# Editing a nanobody against a CoA-binding protein

Our target is a CoA-binding protein from Bacteroidota, or possibly one domain of it: MRESKRTLVIGATPKPERYAYMATEMLHDFGHEVIPYGIKKGAIGEFTILNEWPTDDNFDTITLYINPNIQENFYDRILALKPNRIIFNPGTENLVLTKMAQSQNIVTLEACTLVLLRTNQY

Our starting binder is this nanobody, numbered sequentially along its chain: EVQLLESGGGEVQPGGSLRLSCAASGFTLSEYFMHWYRQAPGKQREWVSTIMLRGGTEYAESVKGRFTISRDNAKNTLYLQMSSLRAEDTAVYYCARPDDREPDTNVWGQGTLVTVKP

Structure prediction before any mutation:
């Protein structure tokens, strides 16, 4: 059994064909507590998409499904959550945020969350 | 090599039924979210249905209640049972698997044509 890694999914959508949707379901299926966050209203299975920024700081991992331009609006808020890890899914890679996170001893990883889960590397 | 091969398309009258199949090779179908899409002439390809890892299903509103996605893991095959077909269901139907290398992209089959006569 793997320890649950409480995960914030940024860029959540109620569209089942999108990776952020699939990641939310798969994180839950693999035993991780998951909070989907985004601007879109709706649900992902049993999870209601959070539309207000979370205020607690007990996330292990933040996984990004928003492009670098959108990420600029979130730098301070992401870092204030003090996660252990930030995952940059393909197409979301951002050197600015990576350097900011690393300066605060946050682990950064460029990887597909679905692949990490399927291969037991999460 | 990952391959998806659709079959079962054809010509049908309004109100009729068809069952589409998608034979998968090069991967284990039950380890992936699997999708059906369709593309009508002159239109963008649109999502139709998804089956999830644990068997949950979702449908586009336009097909909900008329189409059923399913799979047979022993045969590594995905299905779309279509009933109460309408003229607007005329399209090339594609099965799709998420591409591990690029988010929000798919590995596609070549498609199977469904024609619902007016």
């Amino acid at each position: 059994m793997r320890e649950s890694k409480r995960t914030l999914v940024i860029g959540a959508t109620p569209k089942p064909e999108r990776y952020a949707y699939m990641a939310t379901e798969m994180l839950h299926d693999f035993g991780h507590e998951v909070i989907p966050y985004g601007i879109k209203k709706g649900a992902i299975g049993e999870f209601t998409i959070l539309n207000e920024w979370p205020t607690d700081d007990n996330f292990d991992t933040i996984t990004l499904y928003i492009n670098p331009n959108i990420q600029e609006n979130f730098y301070d808020r992401i870092l204030a959550l003090k996660p252990n890890r930030i995952i940059f899914n393909p197409g979301t890679e951002n050197l600015v945020l990576t350097k900011m996170a690393q300066s605060q001893n946050i682990v950064t990883l460029e990887a597909c969350t679905l692949v990490l889960l399927r291969t037991n590397q999460y | 090599e990952v391959q998806l091969l659709e079959s079962g398309g054809g010509e049908v009258q309004p109100g009729g039924s068809l069952r589409l199949s998608c034979a998968a090779s090069g991967f284990t179908l039950s380890e992936y979210f699997m999708h059906w899409y369709r593309q009508a002439p002159g239109k963008q390809r649109e999502w139709v249905s998804t089956i999830m890892l644990r068997g949950g299903t979702e449908y586009a509103e336009s097909v909900k209640g008329r189409f059923t996605i399913s799979r047979d893991n022993a045969k590594n095959t995905l299905y779309l049972q279509m009933s109460s077909l309408r003229a607007e269901d005329t399209a090339v139907y594609y099965c799709a698997r998420p591409d591990d290398r690029e988010p929000d992209t798919n590995v596609w089959g070549q498609g199977t044509l469904v024609t619902v006569k007016p």

Every structure and binding outcome here is computed rather than measured.

Candidate 1. We begin with the binder edits Thr50→Arg in CDR2 and Asp99→Leu in CDR3. The parent, our best design so far, has no reliable pose, so we cannot say what either residue touches. The bottom line is poorer predicted binding. The binder becomes more positive without settling on the target.

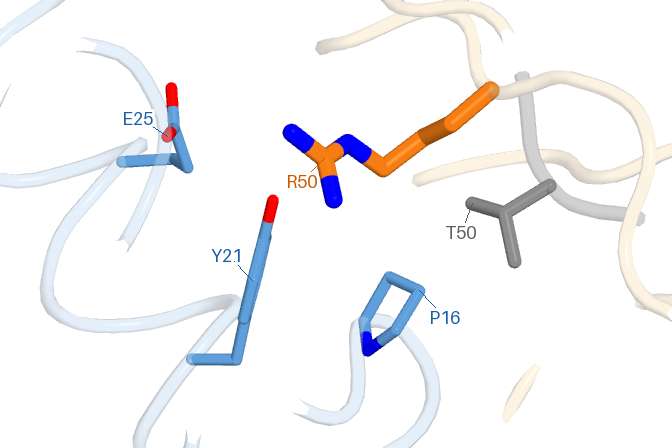
Thr50→Arg, with the old side chain in gray, the new one in orange, and target Pro16, Tyr21 and Glu25 in blue. In every panel, a dashed line is a polar contact in that particular model; the text counts only contacts that most of the models share.

Candidate 2. Phe33→Met trades a CDR1 ring for a flexible chain, and Asp99→Phe adds a ring to CDR3. Were the binder to take on both, we would expect a loss of binding. Its placement is uncertain before and after, so contacts offer no explanation.

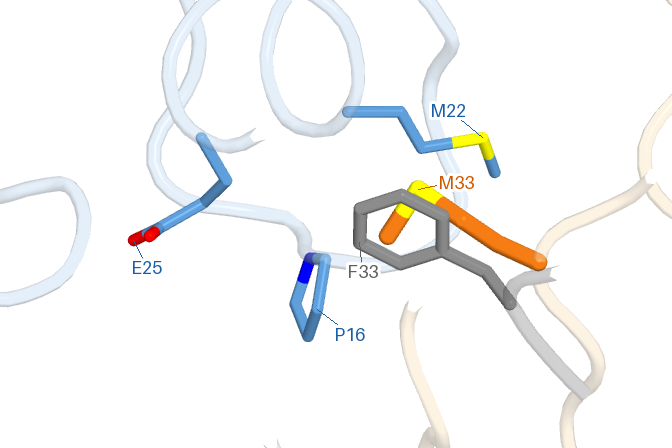
Phe33→Met, with target Pro16, Met22 and Glu25.

Candidate 3. Glu58→Tyr in CDR2 and Arg101→Ser in CDR3 replace charged residues, whose partners are unknown, with neutral polar ones. Applied to the parent, the pair disfavors predicted binding. No dependable pose emerges.

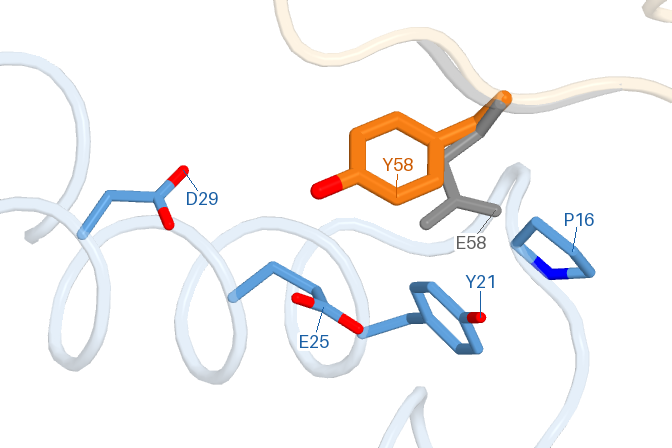
Glu58→Tyr, with the old binder laid onto the new pose, beside target Pro16, Tyr21, Glu25 and Asp29.

Candidate 4. Asp104→Gly removes a CDR3 acid that has no assignable partner. The verdict is poorer predicted binding. Glycine frees the backbone, but the binder's position remains unresolved.

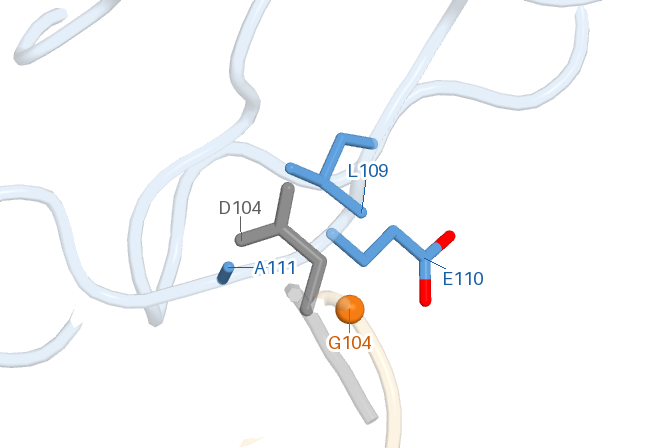
Asp104→Gly, with the old binder laid onto the new pose, beside target Leu109, Glu110 and Ala111.

Candidate 5. Now Asp104→Gly comes with Phe33→Tyr, which adds a hydroxyl to the CDR1 ring. If the binder adopted both, modelled binding would weaken. We have no trustworthy contacts for either version.

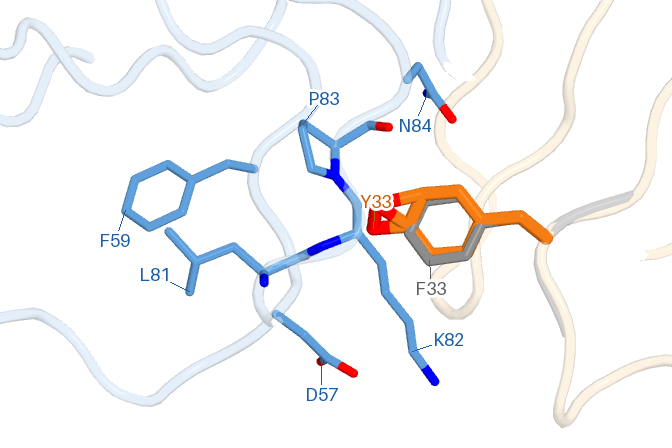
Phe33→Tyr, with the old binder laid onto the new pose, beside target Asp57, Phe59 and Leu81 through Asn84.

Candidate 6. Phe33→Arg puts a charge in place of that ring, while Leu53→Met keeps a CDR2 position hydrophobic. Made in the parent, these edits work against predicted binding. The docking stays too uncertain to blame either.

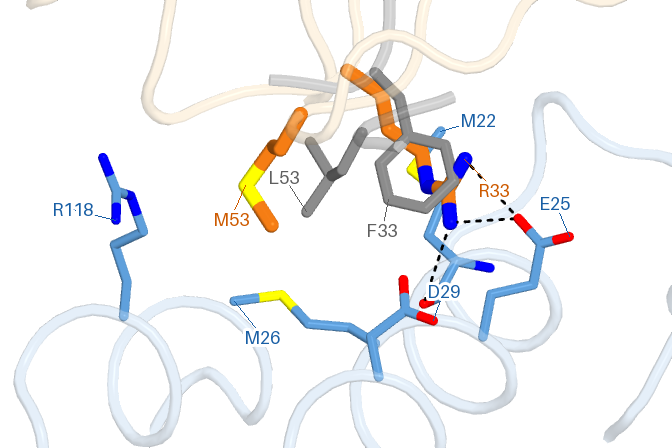
Phe33→Arg and Leu53→Met, with target Met22, Glu25, Met26, Asp29 and Arg118.

Candidate 7. Pro98→Leu and Pro103→Ile exchange rigid CDR3 prolines for branched hydrophobic residues. The upshot is weaker computed binding. The loop presumably loosens, but without a credible pose on either side we cannot name a cause.

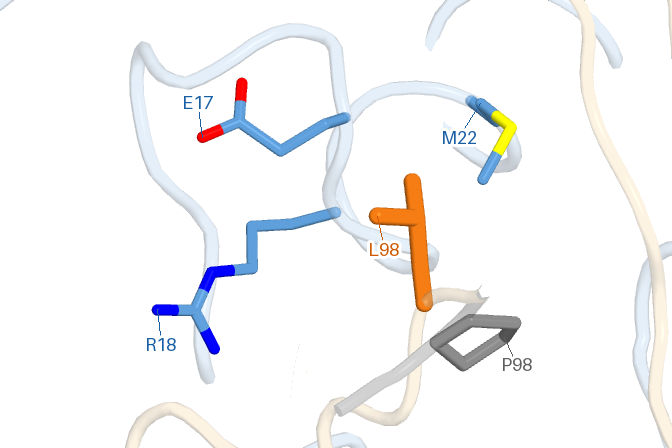
Pro98→Leu, with the old binder laid onto the new pose, beside target Glu17, Arg18 and Met22.

Candidate 8. Here Glu58→Tyr stands alone, turning the CDR2 acid into an aromatic residue. Were the binder to accept it, the predicted result would be a loss of binding. No settled interface tells us why.

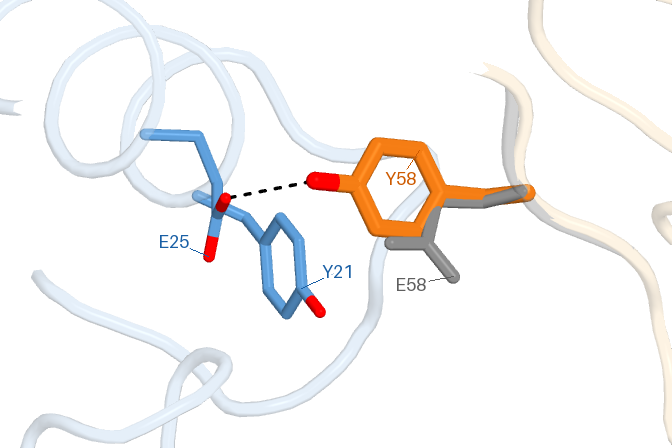
Glu58→Tyr, with the old binder laid onto the new pose, beside target Tyr21 and Glu25.

Candidate 9. Phe33→Met returns with Asp100→Phe, which swaps a CDR3 acid for a ring. Applied to the parent, the combination disfavors modelled binding. Contacts remain undefined, and we keep the starting design.

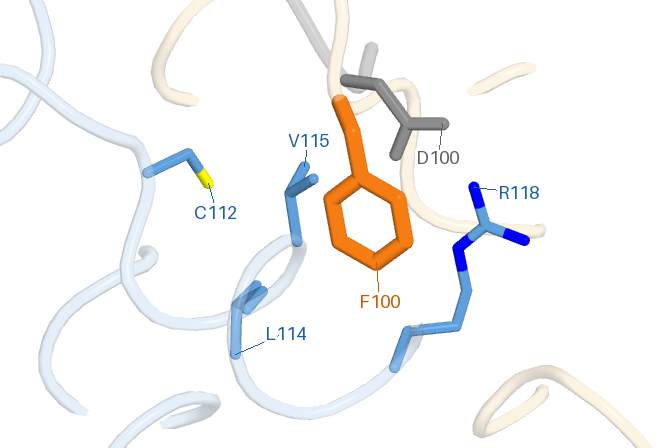
Asp100→Phe, with target Cys112, Leu114, Val115 and Arg118.

Candidate 10. Glu31→Leu replaces a CDR1 acid, its contacts unknown, with a hydrophobic side chain. The bottom line is far better predicted binding. A well-defined pose appears, with Leu31 resting against target Arg118. Leucine plausibly suits the hydrocarbon stretch of that arginine, so a positive target residue need not call for an acid at every neighboring position. This becomes the parent.

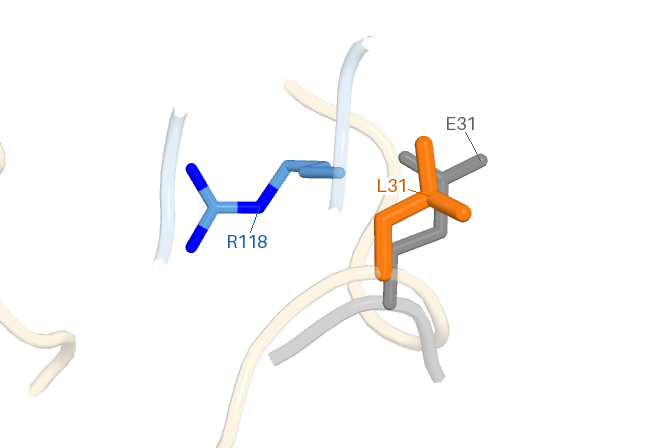
Glu31→Leu, with target Arg118.

Candidate 11. We try Asp104→Gly in this parent, where Asp104 lies against target Arg18, forms a salt bridge with it, and hydrogen-bonds to the backbone of target Tyr19. With this edit, the binder would suffer a large predicted loss of binding. The pose becomes unreliable again, suggesting that this particular parent depends on the aspartate to hold CDR3 in place.

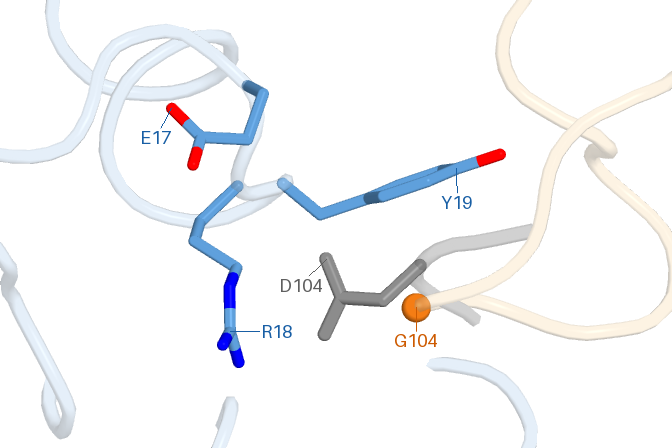
Asp104→Gly, with target Glu17, Arg18 and Tyr19.

Candidate 12. Next come Phe33→Tyr and Pro103→Ile. Phe33 sits against Met22, Glu25 and Met26 on a target helix, and Pro103 against target Pro90. Applied to the parent, the pair favors predicted binding. Tyr33 stays on both methionines, good partners for an aromatic ring. Ile103 reaches target Tyr19, Tyr65 and Asn89, and its backbone hydrogen-bonds to that of Pro90. Proline lacks the amide hydrogen to donate such a bond, which may contribute, though neither edit is isolated here. Both carry forward.

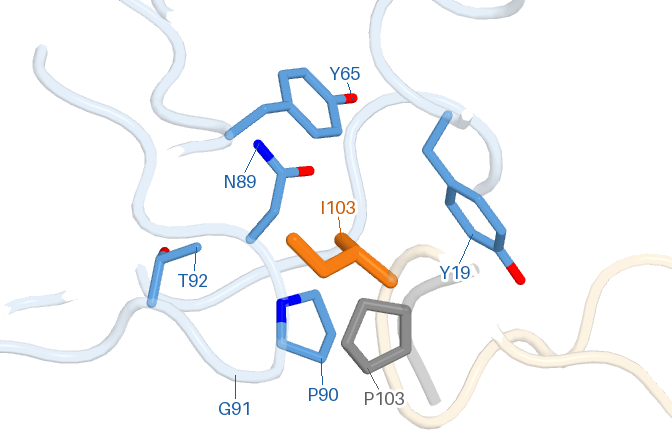
Pro103→Ile, with target Tyr19, Tyr65, Asn89 and Pro90.

Candidate 13. Arg101→Ser and Thr105→Gly trim CDR3 side chains. Arg101 only grazes target Pro90, and the Thr105 backbone hydrogen-bonds to target Tyr19. The verdict is poorer predicted binding. Both contacts survive, but others shift. Binder Tyr32 gains a hydrogen bond to target Arg118, Ile103 trades its backbone bond with Pro90 for packing, and Asp104 stops leaning on Tyr19. The cost may therefore be indirect, through loop shape.

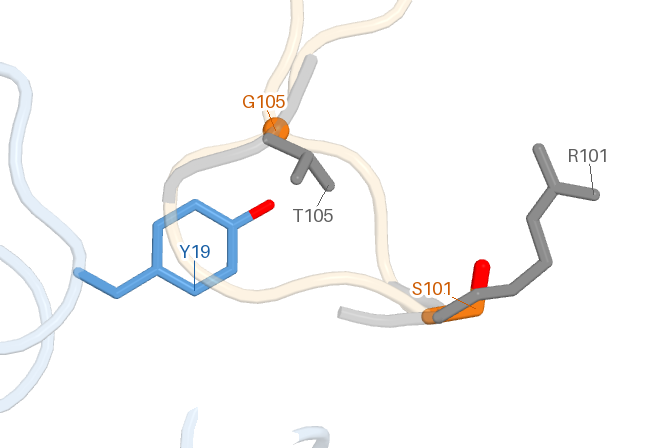
Thr105→Gly and Arg101→Ser, with target Tyr19.

Candidate 14. We combine Glu58→Tyr and Asp104→Gly. Glu58 rests on target Pro16, while Asp104 lies against target Arg18 and Tyr19 with its salt bridge and hydrogen bond intact. Were the binder to take on both edits, we would expect much weaker binding. No reliable pose remains. Disturbing these neighboring footholds together may be too much, but we cannot apportion the loss.

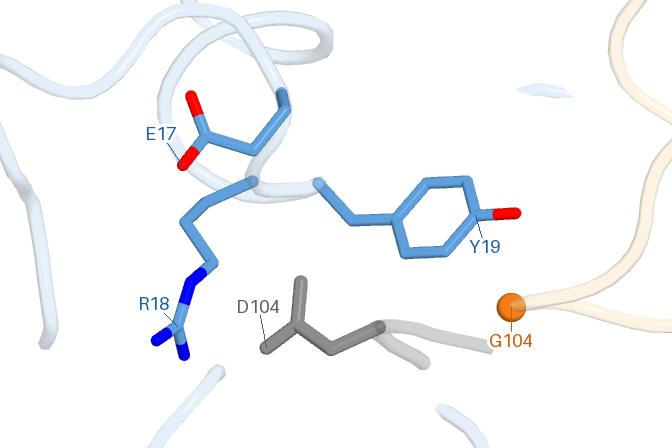
Asp104→Gly, with target Glu17, Arg18 and Tyr19.

Candidate 15. We combine Met52→Ser and Asp104→Gly. Met52, in CDR2, rests on target Tyr21, and Asp104 holds target Arg18 and Tyr19 as before. Made in the parent, these edits favor predicted binding. Ser52 merely brushes target Glu25, and Gly104 brushes Tyr19. However, binder Tyr33 gains a hydrogen bond to Glu25, and Ile103 shifts its packing from target Asn89 to Pro90. Perhaps the smaller serine lets the binder seat differently, making the aspartate dispensable. The pair carries forward together.

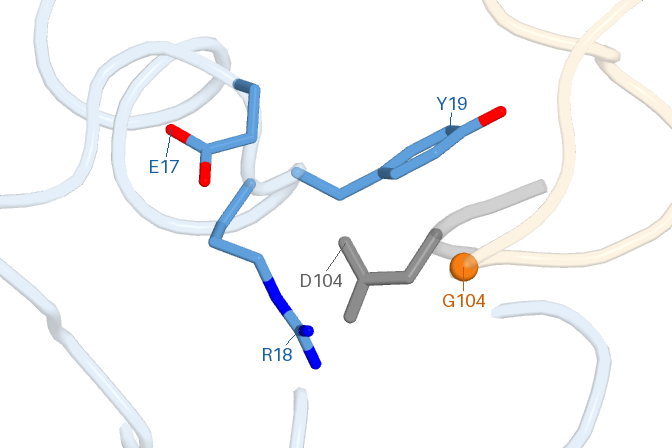
Asp104→Gly, with target Glu17, Arg18 and Tyr19.

Candidate 16. Leu29→Ile alters a CDR1 residue that has no consistent contact with the target. The upshot is essentially unchanged predicted binding. Isoleucine finds no lasting partner either, as fits a conservative swap outside the interface. The parent keeps Leu29.

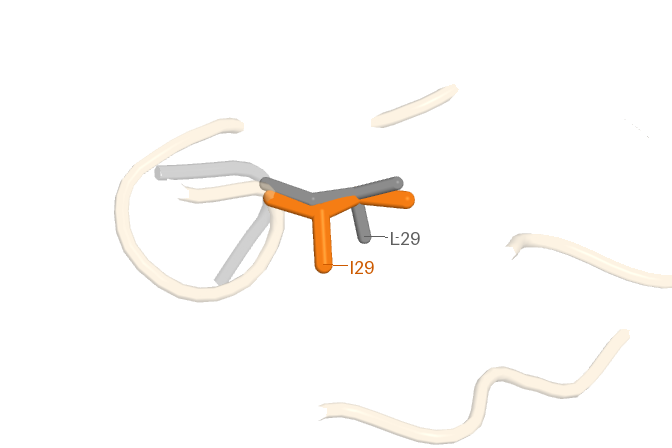
Leu29→Ile, with no target residue close enough to draw.

Candidate 17. Consider Arg54→His and Ile103→Val. Arg54, in CDR2, lies against target Asp29 in a salt bridge. Ile103 touches target Tyr19, Tyr65 and Pro90, with a backbone bond to the last. If the binder adopted both edits, modelled binding would fall. His54 still touches Asp29, but through a hydrogen bond instead of a salt bridge, as suits a mostly neutral side chain. Val103 keeps the packing and adds target Asn89, yet loses the backbone bond. Either loss could be responsible, and the parent stands.

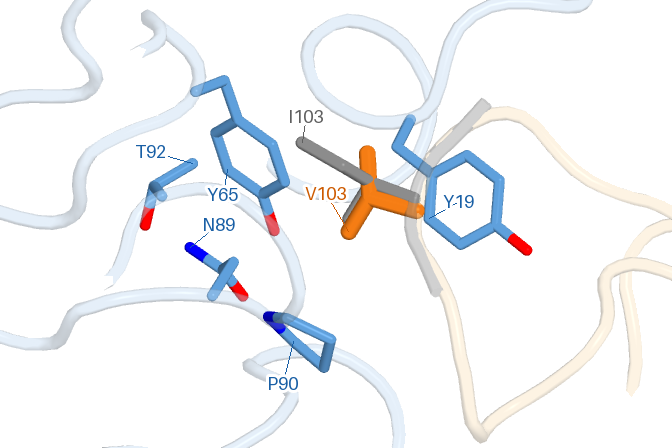
Ile103→Val, with target Tyr19, Tyr65, Asn89 and Pro90.

Candidate 18. Glu102→Gly and Thr105→Gly remove CDR3 side chains. Glu102 only skims target Tyr19 and Pro90, and Thr105 bonds to Tyr19 through its backbone. Applied to the parent, the pair favors predicted binding and is kept. Gly102 skims Pro90 and Gly105 preserves the bond, while Ile103 loses its packing against target Tyr19, Tyr65 and Pro90. These contacts do not explain the gain, though glycines might relieve loop strain.

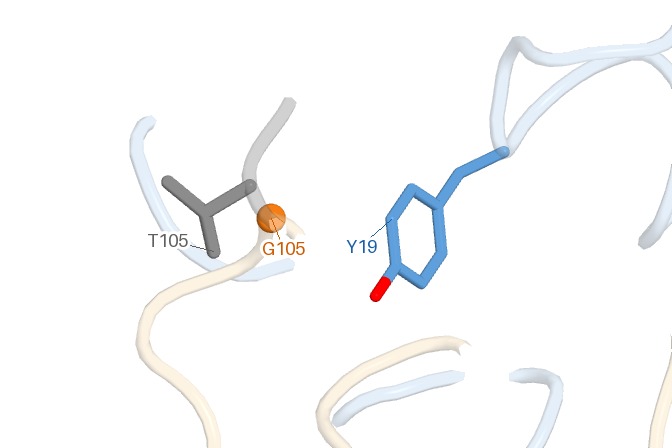
Thr105→Gly, with target Tyr19.

Candidate 18 is our best design, with far better predicted binding than the start and a confidently modelled interface. It carries Glu31→Leu, Phe33→Tyr, Met52→Ser, Glu102→Gly, Pro103→Ile, Asp104→Gly and Thr105→Gly.

Its sequence is: EVQLLESGGGEVQPGGSLRLSCAASGFTLSLYYMHWYRQAPGKQREWVSTISLRGGTEYAESVKGRFTISRDNAKNTLYLQMSSLRAEDTAVYYCARPDDRGIGGNVWGQGTLVTVKP

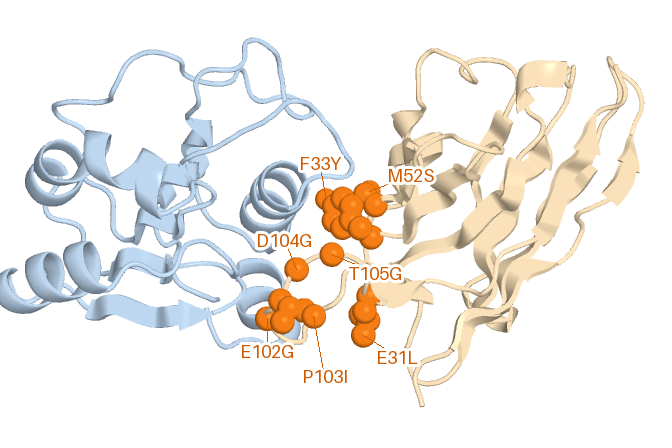
The final complex, with the target in pale blue, the binder in pale orange, and side chains that differ from the start as orange spheres.

So what does this target want? The predictions favor aromatic and hydrophobic cover for its helix: binder Tyr33 on Met22 and Met26, Leu53 on Met26, and Pro98 on Tyr19 and Met22. On the adjoining target loop, binder His35 and Trp47 meet Glu17, while Trp47 and Glu58 meet Pro16.

Around this core they favor matched polar groups. Binder Arg54 forms a salt bridge with target Asp29, and binder Asp100 with target Arg118, against which Tyr32 also rests. Tyr33 hydrogen-bonds to target Glu25, and the backbones of Asp99 and Gly105 bond to target Tyr19.

Leucine at binder position 31 gives the only large predicted gain from a single edit, and isoleucine at 103 is favored alongside Tyr33, although neither Leu31 nor Ile103 is among the main final contacts. Small residues are favored in pairs, Ser52 with Gly104 and Gly102 with Gly105.

The predictions argue against tyrosine at 58, His54 with Val103, and Ser101 with Gly105. They also argue against removing Asp104 without the accompanying serine at 52, the only setting in which that edit is part of an improvement.